Design review of an antibody Fv against a polymerase beta nucleotidyltransferase domain

The binder covered a glutamate-bearing helix, the loop after it with its proline and aromatic rings, and a basic patch near the N-terminus. This surface belonged to a polymerase beta nucleotidyltransferase domain-containing protein from the Patescibacteria group. Every structure and binding outcome here came from computation, not experiment.

Target sequence: MIKRKYLKEITKTICRIQPNKNAQFFIYGSSLIKKRFGDVDLGIMGDVKKVDIIKLKEEFTNSTLPYFVDVVNFNTASKAFKENVFNKKIVWIKP

Starting design: VH: EVQLQQSGPVLVKPGASVKISCKASGYTFTVYAMHWVRQSNGKSLEWIGRIEPSKGSTSYKHNFKDKASLTVDKSSSTAYMELHSLTSEDSAVYYCARVLLDYWGQGTTLTVSS VL: QAVVTQESALTTSPGETVTLTCRSSTGEDPEDQRFNWVQEKPDHLFTGLIAGTSRRLPGVPARFSGSLIGDKAALTITGAQTEDEAIYFCALMHGDLLVFGGGTKLTVL

Computed backbone of the complex, before any changes:
Amino acid sequence: MIKRKYLKEITKTICRIQPNKNAQFFIYGSSLIKKRFGDVDLGIMGDVKKVDIIKLKEEFTNSTLPYFVDVVNFNTASKAFKENVFNKKIVWIKP
Amino acid sequence: EVQLQQSGPVLVKPGASVKISCKASGYTFTVYAMHWVRQSNGKSLEWIGRIEPSKGSTSYKHNFKDKASLTVDKSSSTAYMELHSLTSEDSAVYYCARVLLDYWGQGTTLTVSS
Amino acid sequence: QAVVTQESALTTSPGETVTLTCRSSTGEDPEDQRFNWVQEKPDHLFTGLIAGTSRRLPGVPARFSGSLIGDKAALTITGAQTEDEAIYFCALMHGDLLVFGGGTKLTVL
């Protein structure tokens, strides 16, 4: 499972872009269950601006985190993909 | 296809300044920081610094803070490194590399000779 | 002042598995560090292999893998090929700084 200090840094990064109050953020995928050498998947949904997604991708690409953070827009994802993700472990991030 | 195209080789005298360019294509330039690295005689690589194109913010290895100045031109997707007060010890091949070290320029040979 | 240490040279044969290692002097837990692997072939051809310790970059052959072994980052080539003869650099992200190892010359005979 991803360490709390890195969850805090991800949360601070999200806060820095000042997202809309109805935007939702969560961690999903193998970083919650596997060894710590993989990528971290960050899901985004709700009232999310395209410019904020680009800003997040920039921030995480250039960050000093020991993991890559892959930003995925769930507003455009298929229903089957969303269902598969939400039937497994997720961790909500409240900025 | 991601490409980093650097300016051609440079021959200058000691004390000169030189500006090396690195033109990026095939990706969103502002999303990826750019590293600058040199390789001197022998096989060693030496990190010089990096620049984040969207902000213009820079970080340098301590010994390069007064030697190198990193800038970008977002409209042309080009990163620049200016090297100051050159000596023969600065003769090397200089590379730009995308922040993940995934794509590298072809190198720019700098020769500082009297 | 972080120092990154690699083997200076290794020899292997086609079809063999070889592991290159990379250790930082920081004393930090390797899982809290970010290691990259870069290949240099003749004519100054630099290509990224592994980023973020274990992520194989696009277009990199599946025989290359990155991992942690004890206190070291490791690049493993499973089934080495003659074209893998090259110099391999490890790079550590330490804060905002990037630190290269001295490189490992891999000979494939």

Numbering is sequential along each chain. At the start, the heavy chain met the helix around target E58, T61 and N62, while the light chain reached target K3, Y6, D39 and the loop from S63 to F68.

1. Heavy-chain V31I + light-chain D96K strengthened predicted binding and became the running best. The longer I31 kept the backbone hydrogen bond to target N62 and traded packing on E58 for I54, K57 and T61. Light-chain position 96 only grazed target T64 either way, and heavy-chain K55 lost its salt bridge to target E59. Broader helix packing was the likelier cause, though neither replacement was tested alone.

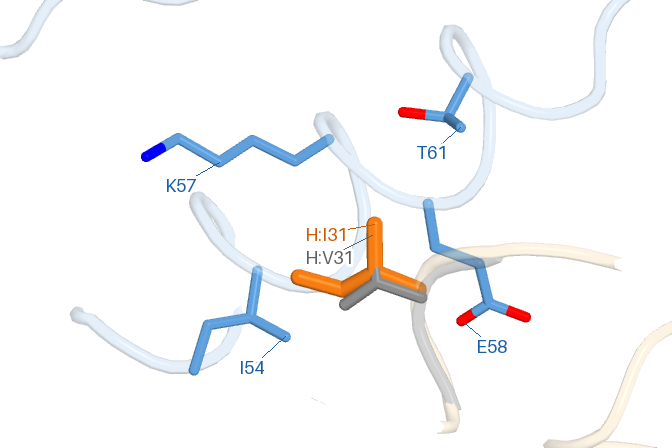
Heavy-chain V31I, with the old side chain gray, the new one orange, and target I54, K57, E58 and T61 blue. Only one of the repeated predictions is pictured each time, with dashes for its possible hydrogen bonds; the discussion ignores those that don't recur across predictions.

2. Introducing heavy-chain S54Y + L100P and light-chain D29N + G95D sharply lowered predicted binding. Y54 lay against target E58 without serine's hydrogen bond, P100 still met target F68, and the light-chain positions lost faint contacts with target K3 and T64. Losing a donor to the carboxylate may have hurt, despite the return of the heavy-chain K55 salt bridge.

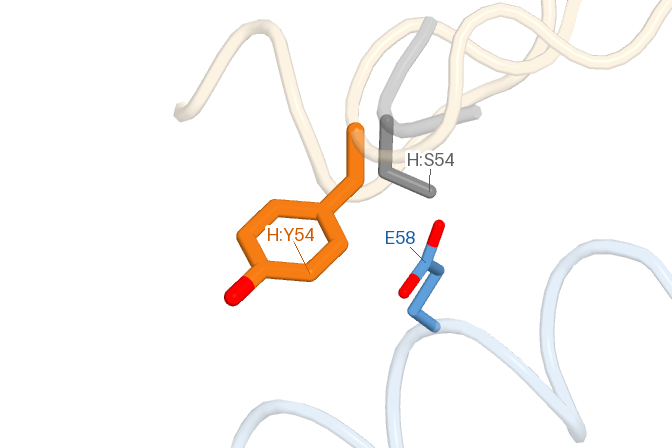
Heavy-chain S54Y beside target E58.

3. Following heavy-chain S54N + V99F and light-chain D29F + R34P, the modelled complex showed greatly impaired binding. The candidate could not be placed reliably, so its contacts were unknown. R34 had hydrogen-bonded to the target S63 backbone and rested on P66 and F68. Proline cannot donate such a bond, making it one suspect among several.

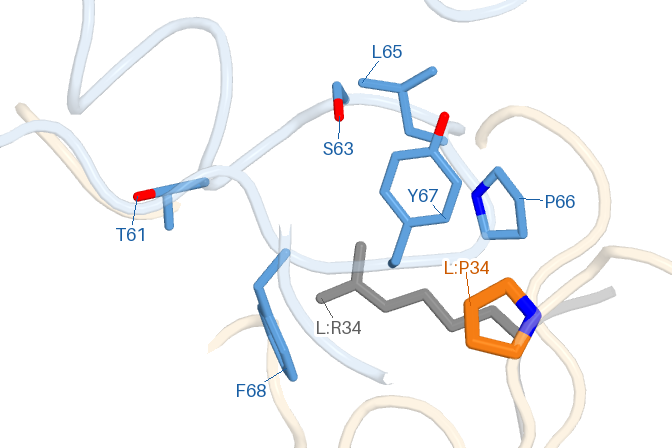
Light-chain R34P laid onto the earlier design's pose, near target S63, P66 and F68.

4. With light-chain M93S, predicted engagement was comparable to the running best, and methionine stayed. The shorter serine gave up only a glancing contact with target S63, which apparently contributed little.

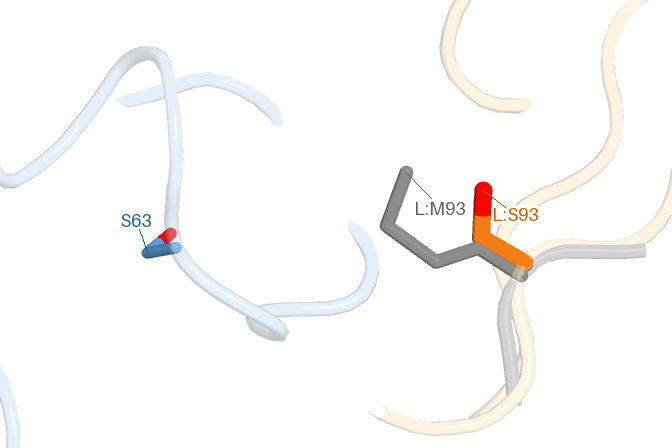
Light-chain M93S beside target S63.

5. Next came light-chain G52Y. Predicted affinity improved, giving a new running best. Glycine had skimmed target P66 and F68, whereas tyrosine packed against Y67 and F68, probably a good match of aromatic surfaces. Light-chain R34 gained a hydrogen bond to the target L65 backbone, light-chain D29 a salt bridge to target K3, and heavy-chain E52 packing on target N62. In exchange, heavy-chain L100 and light-chain R34 and A51 came off target F68.

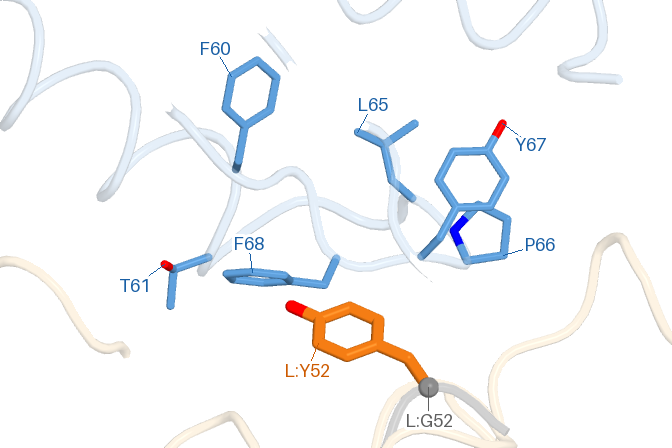
Light-chain G52Y with target P66, Y67 and F68.

6. In brief, the prediction for heavy-chain V99F + light-chain Y52F was far worse. F52 covered target P66, Y67 and F68, and F99 pressed on target T61, but heavy-chain I31 lost its backbone hydrogen bond to target N62. The bulky ring at 99 may have shifted the heavy chain, although a cost from removing the tyrosine hydroxyl could not be excluded.

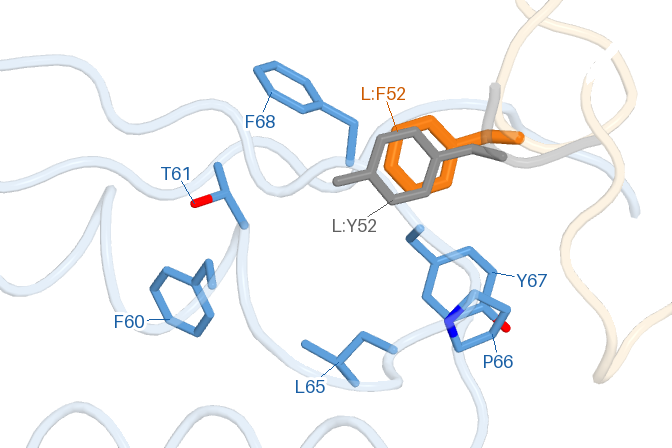
Light-chain Y52F with target P66, Y67 and F68.

7. Light-chain Y52V weakened predicted binding. Valine still touched target Y67 and F68 and added P66, but the contacts to target K3, N62 and L65 that had arrived with tyrosine disappeared. Heavy-chain E52 also sat near the like-charged target E58. Tyrosine therefore seemed to help seat the wider interface.

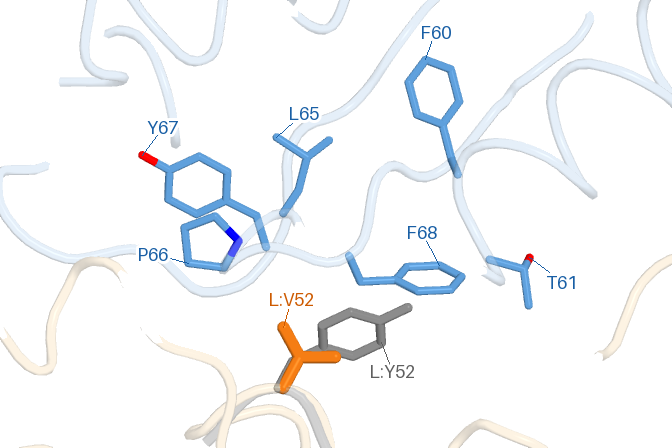
Light-chain Y52V with target P66, Y67 and F68.

8. Introducing light-chain R34L lowered predicted binding. Leucine preserved packing on target P66 but lost the hydrogen bonds to the S63 and L65 backbone. This loop apparently needed a donor for its carbonyls as well as nonpolar contact.

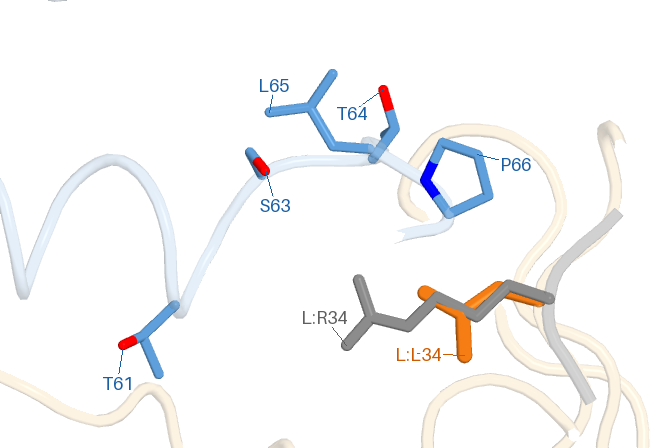
Light-chain R34L with target S63, L65 and P66.

9. Following light-chain Q33V + R34Q + Y52T + M93N, the modelled complex showed impaired binding. Q34 kept the backbone hydrogen bonds but left target P66, and T52 reached target Y67 without F68. Positions 33 and 93 remained marginal, while heavy-chain E52 left target N62 and neared E58. Thinner packing on the loop was a plausible cause.

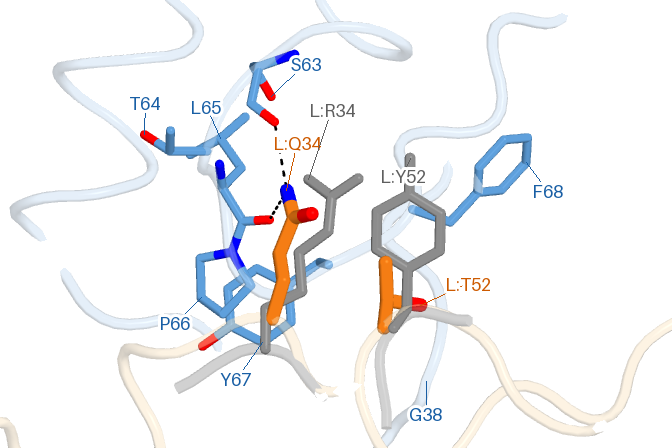
Light-chain R34Q + Y52T with target S63, L65, P66, Y67 and F68.

10. With heavy-chain T30F + V99I + L100P and light-chain R55K, predicted engagement improved, and the candidate became the running best. F30 reached target I54, while I99 and heavy-chain I31 settled against target T61. P100, like the leucine it replaced, made no stable contact, and light-chain K55 preserved the salt bridge to target D39 and packing on F68. Added nonpolar contact with the helix probably helped, but no replacement could take sole credit.

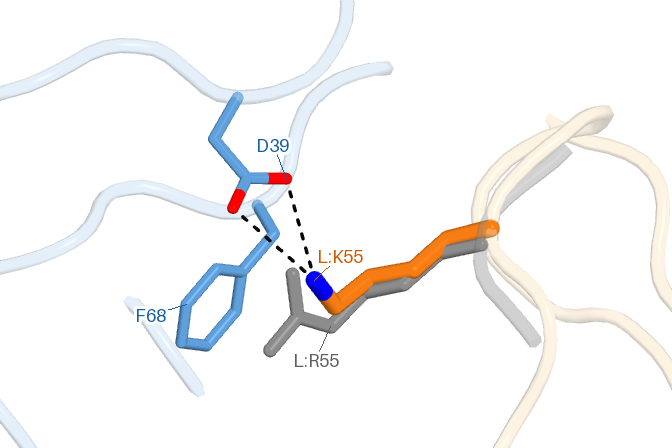
Light-chain R55K with target D39 and F68.

11. The next replacement was heavy-chain F30I. Predicted affinity was roughly maintained, and phenylalanine stayed. I30 only brushed target I54 and E58, but neighboring heavy-chain I31 picked up target I54 and K57, perhaps compensating.

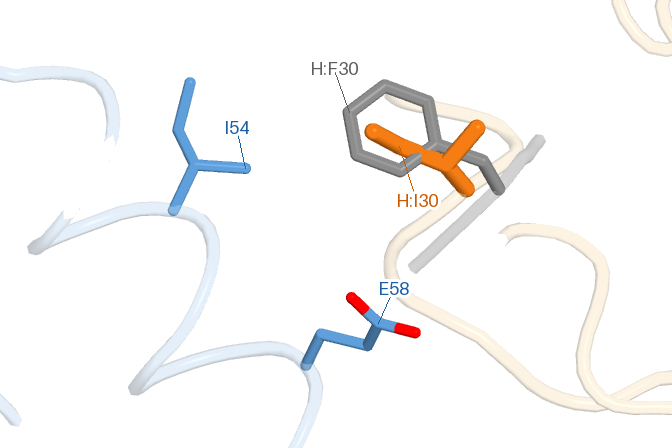
Heavy-chain F30I with target I54 and E58.

12. In a word, the prediction for light-chain D32I was worse. Aspartate had formed salt bridges with target K3 and K5 and a hydrogen bond with Y6. Isoleucine merely grazed the area, offering neither a charge nor a polar group to this basic patch.

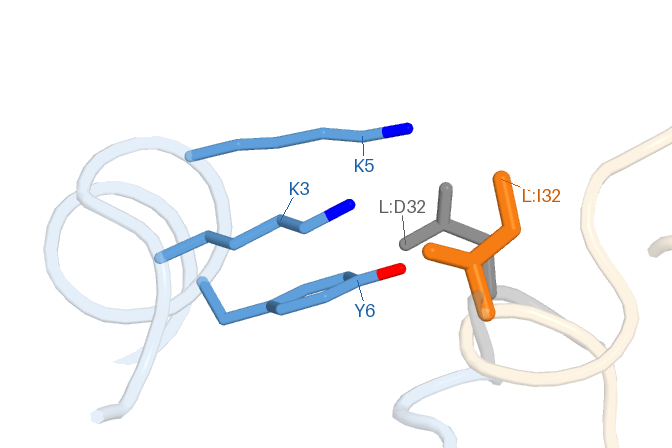
Light-chain D32I with target K3, K5 and Y6.

13. Heavy-chain F30T + I31Y with light-chain D32N + Y52G greatly weakened predicted binding. No dependable pose emerged, so new contacts could not explain the result. The candidate had removed the charge facing target K3 and K5 and the ring against Y67 and F68 while also altering the residues facing the helix, and those costs may have accumulated.

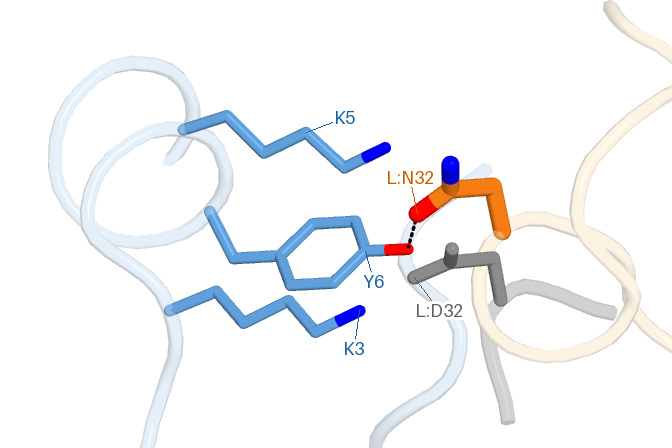
Light-chain D32N with target K3, K5 and Y6.

14. Introducing light-chain R34Y + Y52L sharply lowered predicted binding. Y34 stayed on target P66 but exchanged the bonds to the loop backbone for one to target Y6. L52 covered target P66, Y67 and F68, and light-chain D29 lost its salt bridge to target K3. Packing again seemed a poor substitute for the lost polar contacts.

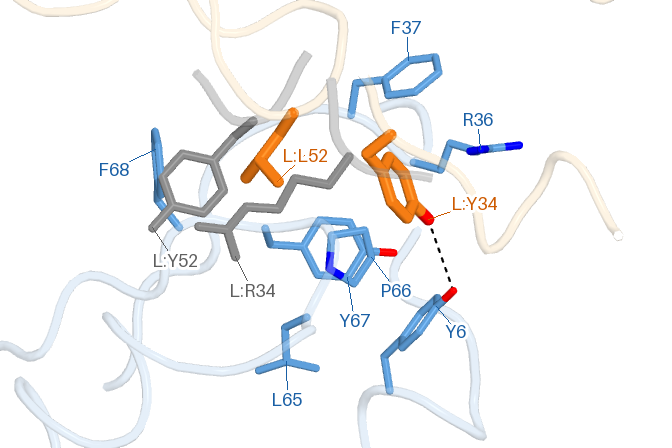
Light-chain R34Y + Y52L with target Y6, P66, Y67 and F68.

15. Following light-chain Y52G + H94Y, the modelled complex showed impaired binding. Glycine scarcely reached target R36 and F68, and position 94 made no lasting contact in either form. Heavy-chain P100 and light-chain R34 and A51 closed onto target F68, but R34 lost its hydrogen bond to target S63. The missing ring at 52 was the likelier cause.

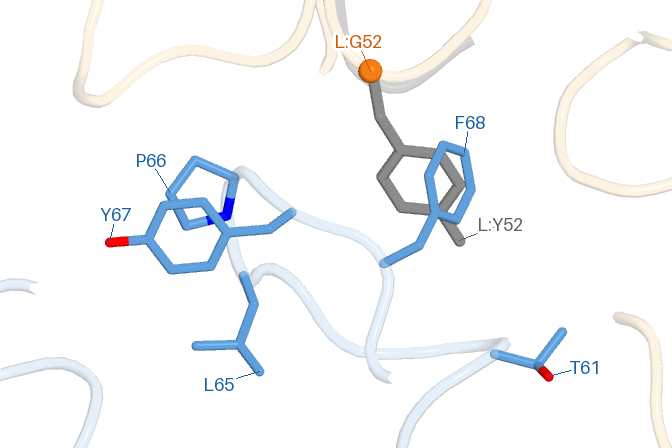
Light-chain Y52G with target P66, Y67 and F68.

16. With light-chain Y52G alone, predicted engagement was reduced relative to the running best. The same neighbors moved onto target F68, and the same bond to S63 was lost. Removing the tyrosine was thus enough to cause a decline without H94Y.

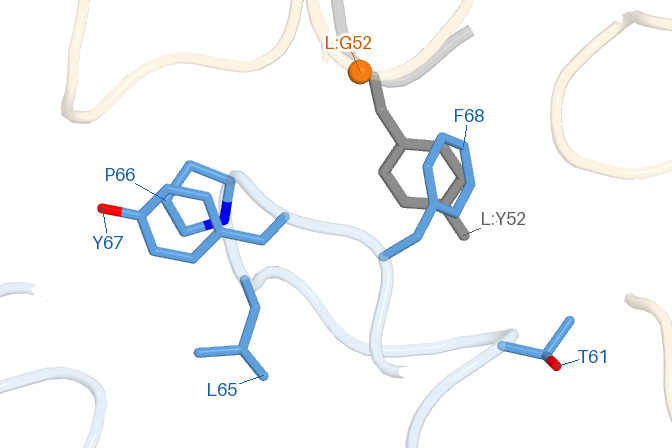
Light-chain Y52G with target T61, L65, P66, Y67 and F68.

The best design overall was candidate 10, which carried heavy-chain T30F + V31I + V99I + L100P and light-chain G52Y + R55K + D96K. It was predicted to bind far better than the starting design, with a confidently modelled interface.

Final design: VH: EVQLQQSGPVLVKPGASVKISCKASGYTFFIYAMHWVRQSNGKSLEWIGRIEPSKGSTSYKHNFKDKASLTVDKSSSTAYMELHSLTSEDSAVYYCARIPLDYWGQGTTLTVSS VL: QAVVTQESALTTSPGETVTLTCRSSTGEDPEDQRFNWVQEKPDHLFTGLIAYTSKRLPGVPARFSGSLIGDKAALTITGAQTEDEAIYFCALMHGKLLVFGGGTKLTVL

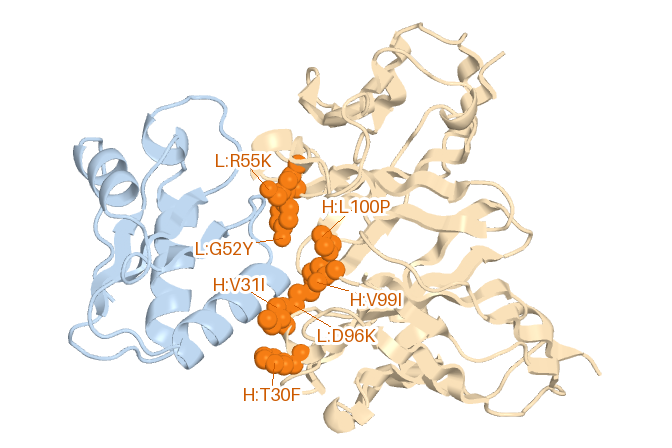
The final complex, with the target pale blue, the binder pale orange, and side chains that differ from the start as orange spheres.

Along the target helix, the predictions favored nonpolar heavy-chain residues against I54 and T61: phenylalanine or isoleucine at 30, and isoleucine at 31 and 99, though those last replacements were only tested in combinations. Around them, the best design kept hydrogen bonds from heavy-chain I31, A33 and R50 to target N62, and from heavy-chain S54 to target E58.

The clearest predicted preferences lay in the light chain: aspartate at 32 for target K3, K5 and Y6, arginine at 34 for the target S63 and L65 backbone and P66, and tyrosine at 52 for target Y67 and F68. An acid at light-chain 29 paired with target K3, and either arginine or lysine at light-chain 55 paired with target D39. The predictions argued against making light-chain 32 or 34 nonpolar and against shrinking light-chain 52. Less certainly, they also disfavored phenylalanine at heavy-chain 99 and replacing heavy-chain S54, which were only ever tried alongside other changes.